The target is pyruvate formate-lyase-activating enzyme from Bacillota, possibly one domain of it: MQGRLHSIETMGLVDGPGIRTIFFLQGCPLRCAYCHNPDSQNMFSQKHISPEEVLKTASKYKAYYNRTGGGVTFSGGEPLLQGEFLVETLKLLKENGFNTAIDTSGYGDSKYYDDILKYTDVVLLDIKHFDSPGYKALTGKPMNGFYEFASKLDSFKGKVWIRHVMVPGLTDNETAINKLFHEIAPLAHIIEKIEVLPYHKMGLEKYEKLGMTYTMADVEEMNEDKAKYYENLLNSMLLEEKEEVLARKNII

The starting design is an 87-residue minibinder: MKELTKKELEKFKELAKKIVKNEDTKEEWEEFTDAFIQYVAQAIELYGDKFTKKELSKKLEKVVMQLSGIKDEGFVKYMVLKALKLL

Predicted complex (target, then binder):
């Protein structure tokens, strides 16, 4: 079957380990106030791609993956909205020896989650906020979708990278950081790292071209050093949580 | 989880209805999540010697869904996992 495609990045460096080919899929259920890619939100696309075409494209760059520990990442709007295509394509890639990753906010059709995760090596999981009312204010959806997907990760055999976009006045303080960490703590055993991405206004020109209102025009960009400070704090908390889990396994 | 007072159970159900409808405030969200933690703590105190944490988590998931009327299994499962992490 075919997937709805937005674009392809053939030498991505920031969407998973190593050098990766990134397939940006079209459509997203969220309307995040800081969305950098509002053109990927629409469920309609004139571009389509088959699992076999994904494999053919990825195969061109296999040597780069092998040298860097890279592979294929599915991102875009929300790849979990195309669960049947995603399962078929991830399976085909794994059968052909590729490392697979998905970049997701956890908002999709839960029918496919077990099969998606079976064929996924790395999940890049974006946590938008630490409580459901704040999550809804930011994204237009309640946090339930995130929780449903996160609940499937409890038994996931791969690795998770946590991502959080930090907006000044929302999560740039210790109280908010503690709450964010509490939300991901059940997954600590599979979290490889936490990335805090400072809010930037890079998507503004896309909003203007689409005739859309950018509701965060008056919000300052996030200070990069402050975002890095809280990233380091979160990763320190992760290390402590992992040490506690190992201590509790004293049953062995 | 049999030992919630009648009043406490009614409050929990009331909060759960608001959360399902996405009508909860931050204070109501916190009150609901605090009630989850209290319920899990009571279950550990009463049954912690009889069940593994995994077994207890499954039992709590079923009971909370019944008491709250929340039908989203993933939501309830993850809320229970978070509460168990604190305790």
């Amino acid at each position: 079957m075919q997937g709805r495609l937005h674009s392809i990045e053939t030498m991505g460096l920031v969407d998973g380990p190593g050098i990766r080919t990134i397939f940006f899929l079209q459509g997203c259920p969220l309307r995040c106030a800081y969305c950098h890619n509002p053109d990927s939100q629409n469920m309609f696309s004139q571009k389509h791609i088959s699992p076999e075409e994904v494999l053919k494209t990825a195969s061109k760059y296999k040597a780069y993956y092998n040298r860097t520990g890279g592979g294929v990442t599915f991102s875009g709007g929300e790849p979990l909205l195309q669960g049947e295509f995603l399962v078929e394509t991830l399976k085909l890639l794994k059968e052909n020896g590729f490392n697979t990753a998905i970049d997701t906010s956890g908002y999709g059709d839960s029918k496919y989650y077990d099969d998606i995760l079976k064929y996924t090596d790395v999940v890049l999981l974006d946590i938008k906020h630490f409580d459901s009312p704040g999550y809804k204010a930011l994204t237009g959806k309640p946090m339930n979708g995130f929780y449903e997907f996160a609940s499937k990760l409890d038994s996931f055999k791969g690795k998770v990278w946590i991502r959080h976009v930090m907006v000044p006045g929302l999560t740039d303080n210790e109280t908010a950081i503690n709450k964010l960490f509490h939300e991901i703590a059940p997954l600590a055993h599979i979290i490889e790292k936490i990335e805090v991405l400072p809010y930037h206004k890079m998507g503004l020109e896309k909003y203007e071209k689409l005739g859309m209102t950018y509701t965060m025009a008056d919000v300052e960009e996030m200070n990069e050093d402050k975002a890095k400070y809280y990233e380091n704090l979160l990763n320190s908390m992760l290390l402590e949580e992992k040490e506690e889990v190992l201590a509790r396994k004293n049953i062995i | 989880m049999k030992e919630l007072t009648k009043k406490e159970l009614e409050k929990f159900k009331e909060l759960a209805k608001k959360i399902v409808k996405n009508e909860d405030t931050k204070e109501e969200w916190e009150e609901f999540t605090d009630a989850f933690i209290q319920y899990v703590a009571q279950a550990i105190e009463l049954y912690g010697d009889k069940f593994t944490k995994k077994e207890l988590s499954k039992k709590l998931e079923k009971v909370v869904m019944q008491l709250s009327g929340i039908k989203d299994e993933g939501f309830v499962k993850y809320m229970v996992l978070k509460a168990l992490k604190l305790l």

The target site is mostly helical. It offers nonpolar surface at P133, P142, Y147, A150, P186 and L187, among charged residues including D154, K179, E183 and E241. The binder meets it mainly with helix 4, helix 2 and the loop before helix 2. All structures here are computer models, and every binding outcome is predicted from them rather than measured.

Could K26Y with W29N cost the binder some of its grip on the target?

Result: Yes, the predicted grip loosens greatly. In the starting design, W29 on helix 2 lies against target D131, S132, P133 and Y147, while binder K26 only grazes the site. The mutant cannot be placed reliably, so its contacts are unknown. Losing the broad indole ring is the likelier cause, though the two replacements are not separated here.

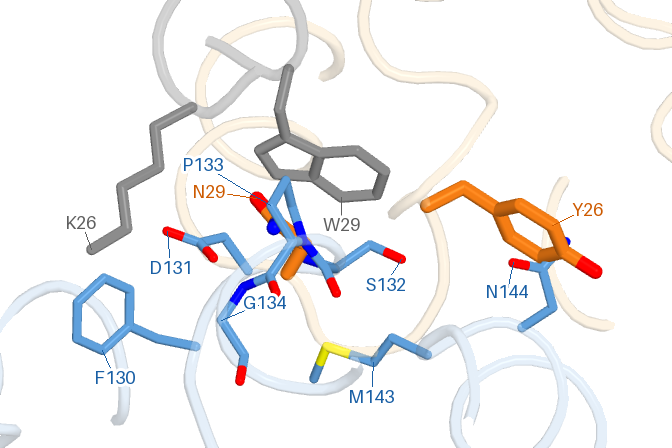
W29N and K26Y are overlaid on the earlier pose near target D131, S132 and P133, with old side chains gray, new ones orange and target residues blue. Here and below, any dashes link polar atoms that lie close in one sampled model; some don't hold up in repeat predictions, and the text doesn't count them.

What happens to binding if we go with I37T, G74S and K85R?

Result: Nothing really; predicted binding is roughly unchanged. Binder position 37 has no lasting contact either way. On helix 4, S74 now meets target E148, and R85 keeps lysine's salt bridge to target E241 while approaching the like-charged R248. Small effects may cancel, and the starting design remains the running best.

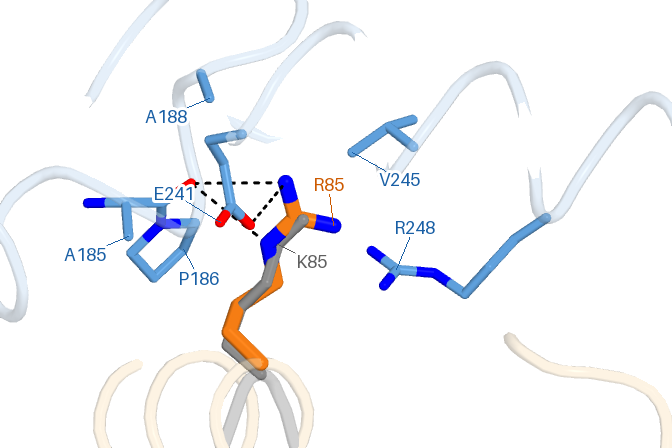
K85R is shown with target P186, E241 and R248.

Claim: the W29L mutant is a better binder than the running best. Agree or disagree?

Result: Disagree; it is predicted to bind far worse. With leucine in place of the tryptophan that covers target D131, S132, P133 and Y147, no dependable bound arrangement emerges. Since leucine is also hydrophobic, this patch appears to need a large, flat ring. That would also account for the first mutant.

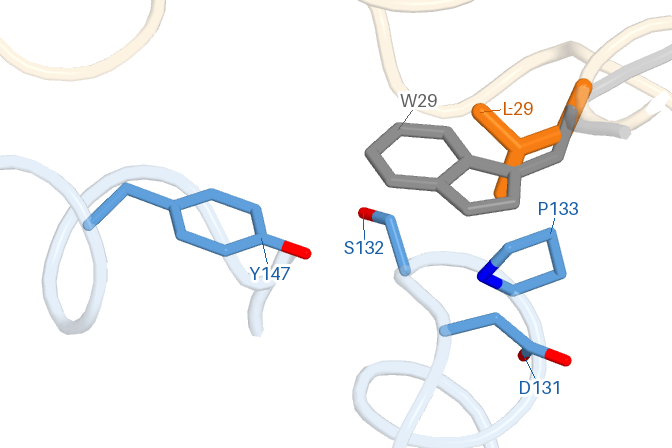
W29L is overlaid on the earlier pose beside target D131, S132, P133 and Y147.

True or false: K82H with K85L strengthens binding to the target.

Result: False; computed binding gets much weaker. Binder K82 and K85 form salt bridges with target E183 and E241, respectively. Histidine is shorter and mostly uncharged, and leucine has no charge, so both pairings are probably lost. The mutant's placement is too uncertain to confirm this or to divide the blame.

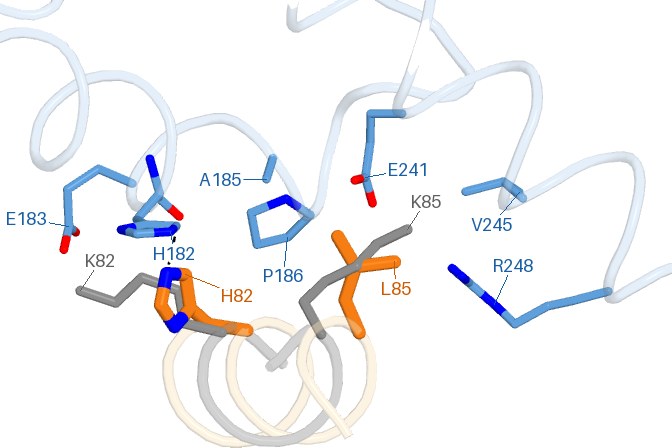
K82H and K85L appear with target H182, E183, P186 and E241.

Does K85R alone do anything to binding at all?

Result: Not really, it is predicted to be neutral. Arginine, like lysine, touches target A185 and pairs with E241, suggesting that either long, positive side chain serves. The running best is still the starting design.

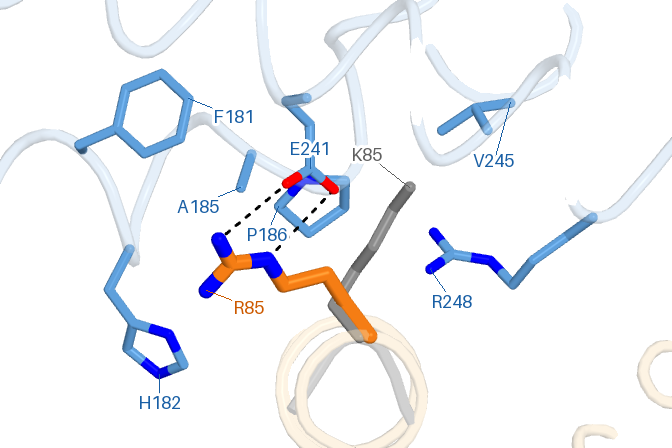
K85R is drawn among target A185, P186, E241 and R248.

Does N22W with K85R strengthen how the binder holds onto the target?

Result: Yes, it strengthens modelled binding. In the binder's loop, N22 rests against target K136 and P142. W22 keeps the backbone hydrogen bond to K136 and spreads across target S132, P142, M143, N144 and Y147. Nearby, binder D24 gains a hydrogen bond to target S132. Because K85R alone is neutral, the gain probably comes from the surface that tryptophan buries. Both replacements enter the running best.

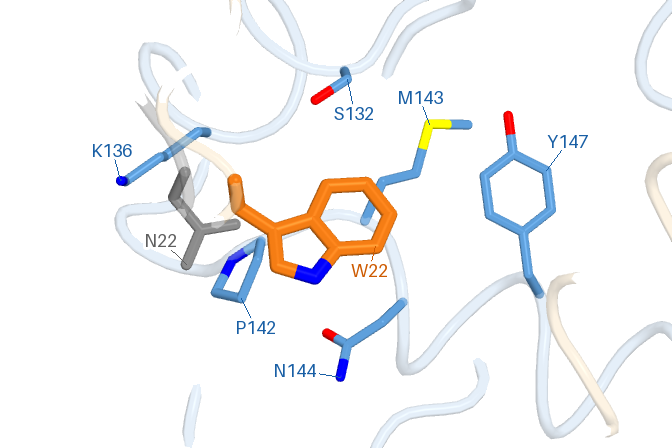
N22W is shown with target S132, K136, P142, M143, N144 and Y147.

Could S57K cost the binder some of its grip on the target?

Result: No, the predicted grip tightens. S57 on helix 3 makes no persistent contact, whereas the longer, positive lysine reaches target D154 and forms a salt bridge. This added charge pair plausibly explains the gain, and S57K is carried forward.

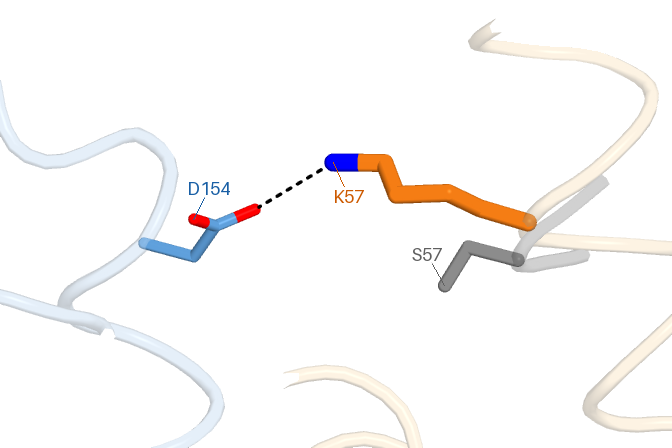
S57K appears beside target D154.

What happens to binding if we go with K77R, Y78W and R85A?

Result: Predicted binding gets weaker, and the mutant is set aside. Binder R77 still touches target S151 but lacks lysine's hydrogen bond to its backbone. W78 retains tyrosine's contacts, including the hydrogen bond to the backbone of target E183. A85 gives up the salt bridge to target E241. The lost polar links at 77 and 85 are the natural suspects, though no replacement is isolated.

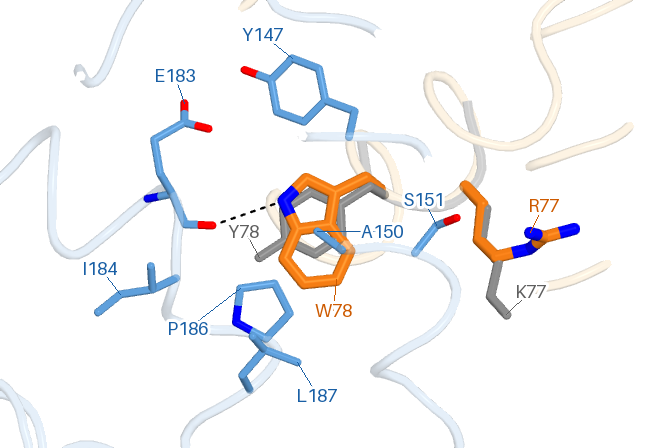
Y78W and K77R are drawn with target Y147, S151, E183 and P186.

Claim: the G74S mutant is a better binder than the running best. Agree or disagree?

Result: Disagree; it is computed to be about equal. Glycine only brushes target Y147 and S151. Serine adds contact with target E148, but binder K77 stops resting against target S151, perhaps an even trade. The running best keeps glycine.

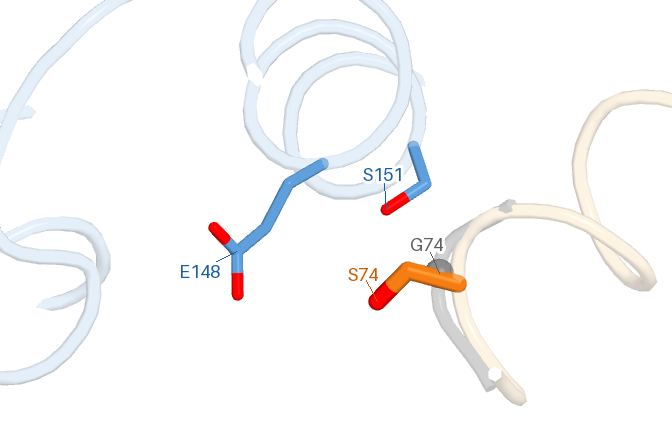
G74S is shown near target E148 and S151.

True or false: combining Y78F, L81I and R85W strengthens binding to the target.

Result: False; predicted binding is far weaker. Lacking a hydroxyl, binder F78 cannot hydrogen-bond to the backbone of target E183, and it also loses contact with P186. I81 meets target D154 and P186 just as leucine does. W85 hydrogen-bonds to target E241 but supplies no opposing charge. These nonpolar surfaces seem unable to make up for the missing polar interactions, although each replacement's share is unknown.

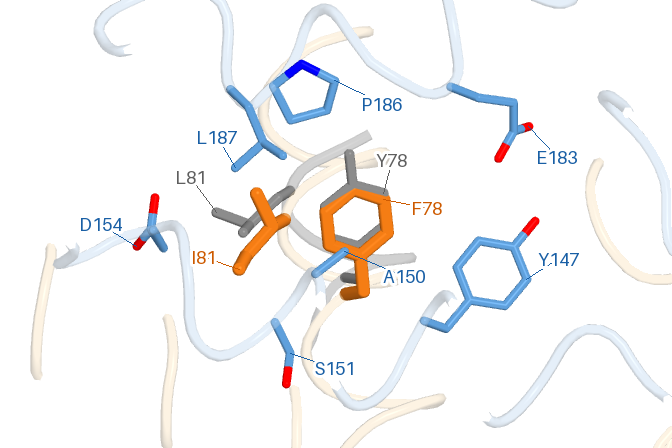
Y78F and L81I appear with target Y147, D154, E183 and P186.

Does D24M with Y78L do anything to binding at all?

Result: Yes, it sharply weakens modelled binding. In the loop, D24M trades a hydrogen bond to target S132 for contact with P133. Binder L78 still meets target Y147, A150 and S151, but loses P186, L187 and the bond to the E183 backbone. Binder W22 also loses its backbone bond to target K136. Leucine seems too small to span tyrosine's site, though the loop changes may matter too.

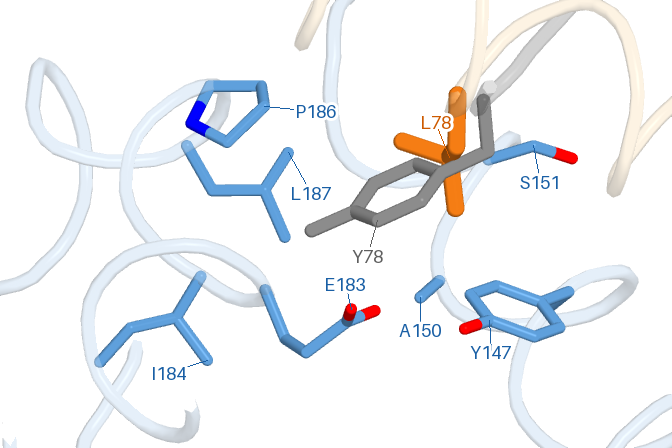
Y78L is drawn among target Y147, A150, S151, E183, P186 and L187.

Does K82M strengthen how the binder holds onto the target?

Result: No, binding is predicted to weaken, so lysine stays. Methionine preserves the packing against target H182, E183 and P186 but cannot form the salt bridge with E183. With similar shape and no other replacement, this is good evidence that the charge itself matters.

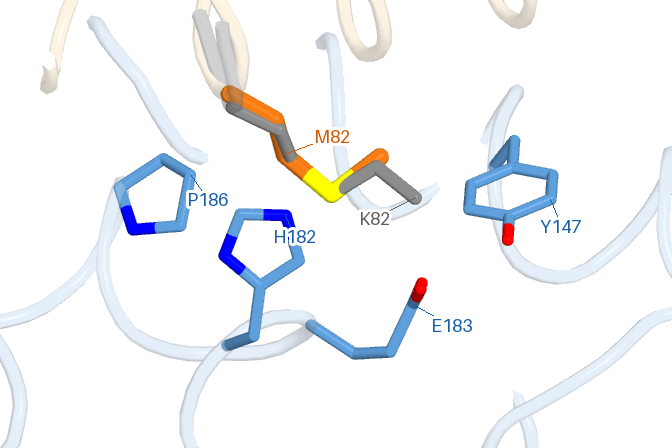
K82M is shown with target H182, E183 and P186.

Could A35L, S68T and G74S together cost the binder some of its grip on the target?

Result: No, the computed grip tightens, and all three join the running best. Binder positions 35 on helix 2 and 68 on helix 3 have no lasting target contact before or after. S74 meets target E148 and now also hydrogen-bonds to S151. Since G74S alone is neutral, the other replacements may subtly adjust how the helices sit, but the contacts do not establish this.

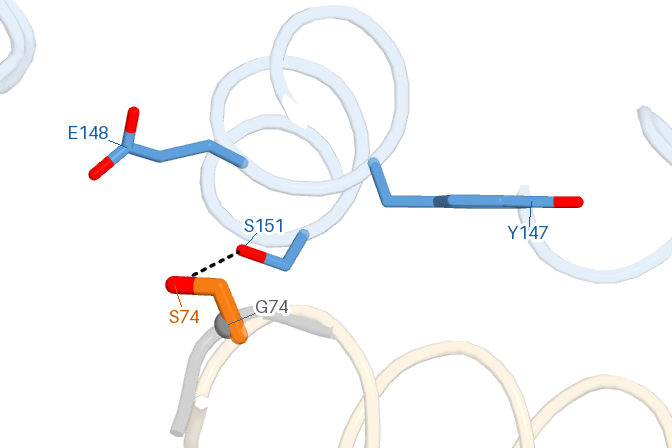
G74S appears with target Y147, E148 and S151.

What happens to binding if we go with W22N and R85K?

Result: Predicted binding gets much weaker. Binder N22 keeps the backbone bond to target K136 and contact with P142, but leaves S132, M143, N144 and Y147. Binder D24 also loses its hydrogen bond. K85 still pairs with target E241, and lysine and arginine perform alike in the earlier single mutant, so the loss points to removing W22.

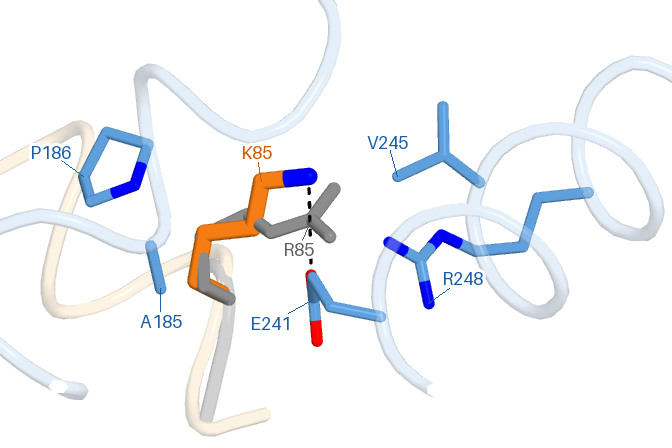
R85K is drawn beside target A185, P186, E241 and R248.

Claim: the mutant with F75R and R85Y is a better binder than the running best. Agree or disagree?

Result: Disagree; it is expected to bind far worse. Binder F75 leans on target Y147, whereas R75 finds no stable partner. Y85 adds contact with target V245 but forfeits the E241 salt bridge. Binder W22 and D24 lose their hydrogen bonds to the target as well. Either replacement could be responsible, and neither is kept.

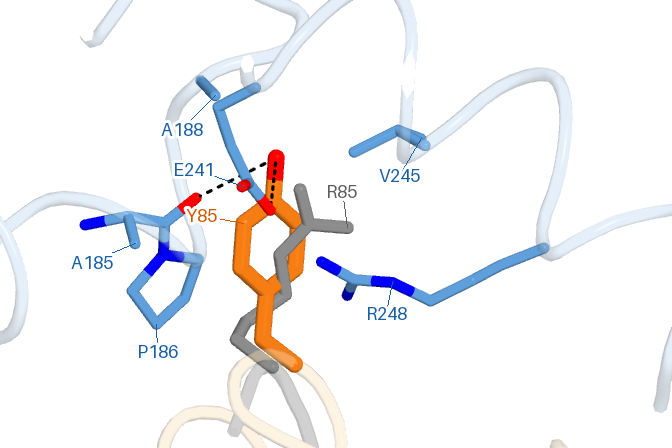
R85Y is shown with target A185, P186, E241 and V245.

The overall best design carries N22W, A35L, S57K, S68T, G74S and K85R, and is predicted to bind far better than the start.

Its sequence is: MKELTKKELEKFKELAKKIVKWEDTKEEWEEFTDLFIQYVAQAIELYGDKFTKKELKKKLEKVVMQLTGIKDESFVKYMVLKALRLL

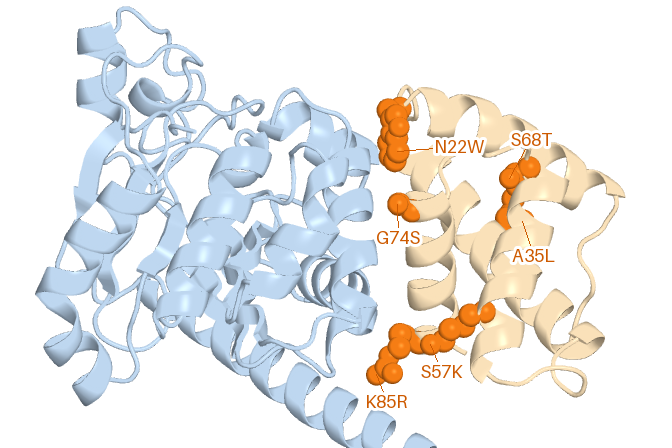
The whole final complex shows the target in pale blue and the binder in pale orange, with side chains that differ from the start as orange spheres.

Against this target, the predictions favor large aromatic rings at binder positions 22 and 29, where tryptophans cover the surface around target S132, P133, P142 and Y147. On helix 4, they favor an aromatic hydrogen-bond donor at 78, spanning target Y147 to P186 and bonding to the E183 backbone, with F75 and L81 packing alongside. They also favor positive side chains facing the target's acids: lysine at 82 for E183, and lysine or arginine at 85 for E241. Lysine at 57 helps when introduced, although its bridge to target D154 is not evident in the final model. Serine at 74 appears in an improved design only together with L35 and T68.

The predictions argue against shrinking either tryptophan or removing the charge at 82. Less certainly, because the evidence comes from combined replacements, they also discourage an uncharged residue at 85 and any side chain at 78 that gives up the ring or the hydrogen bond.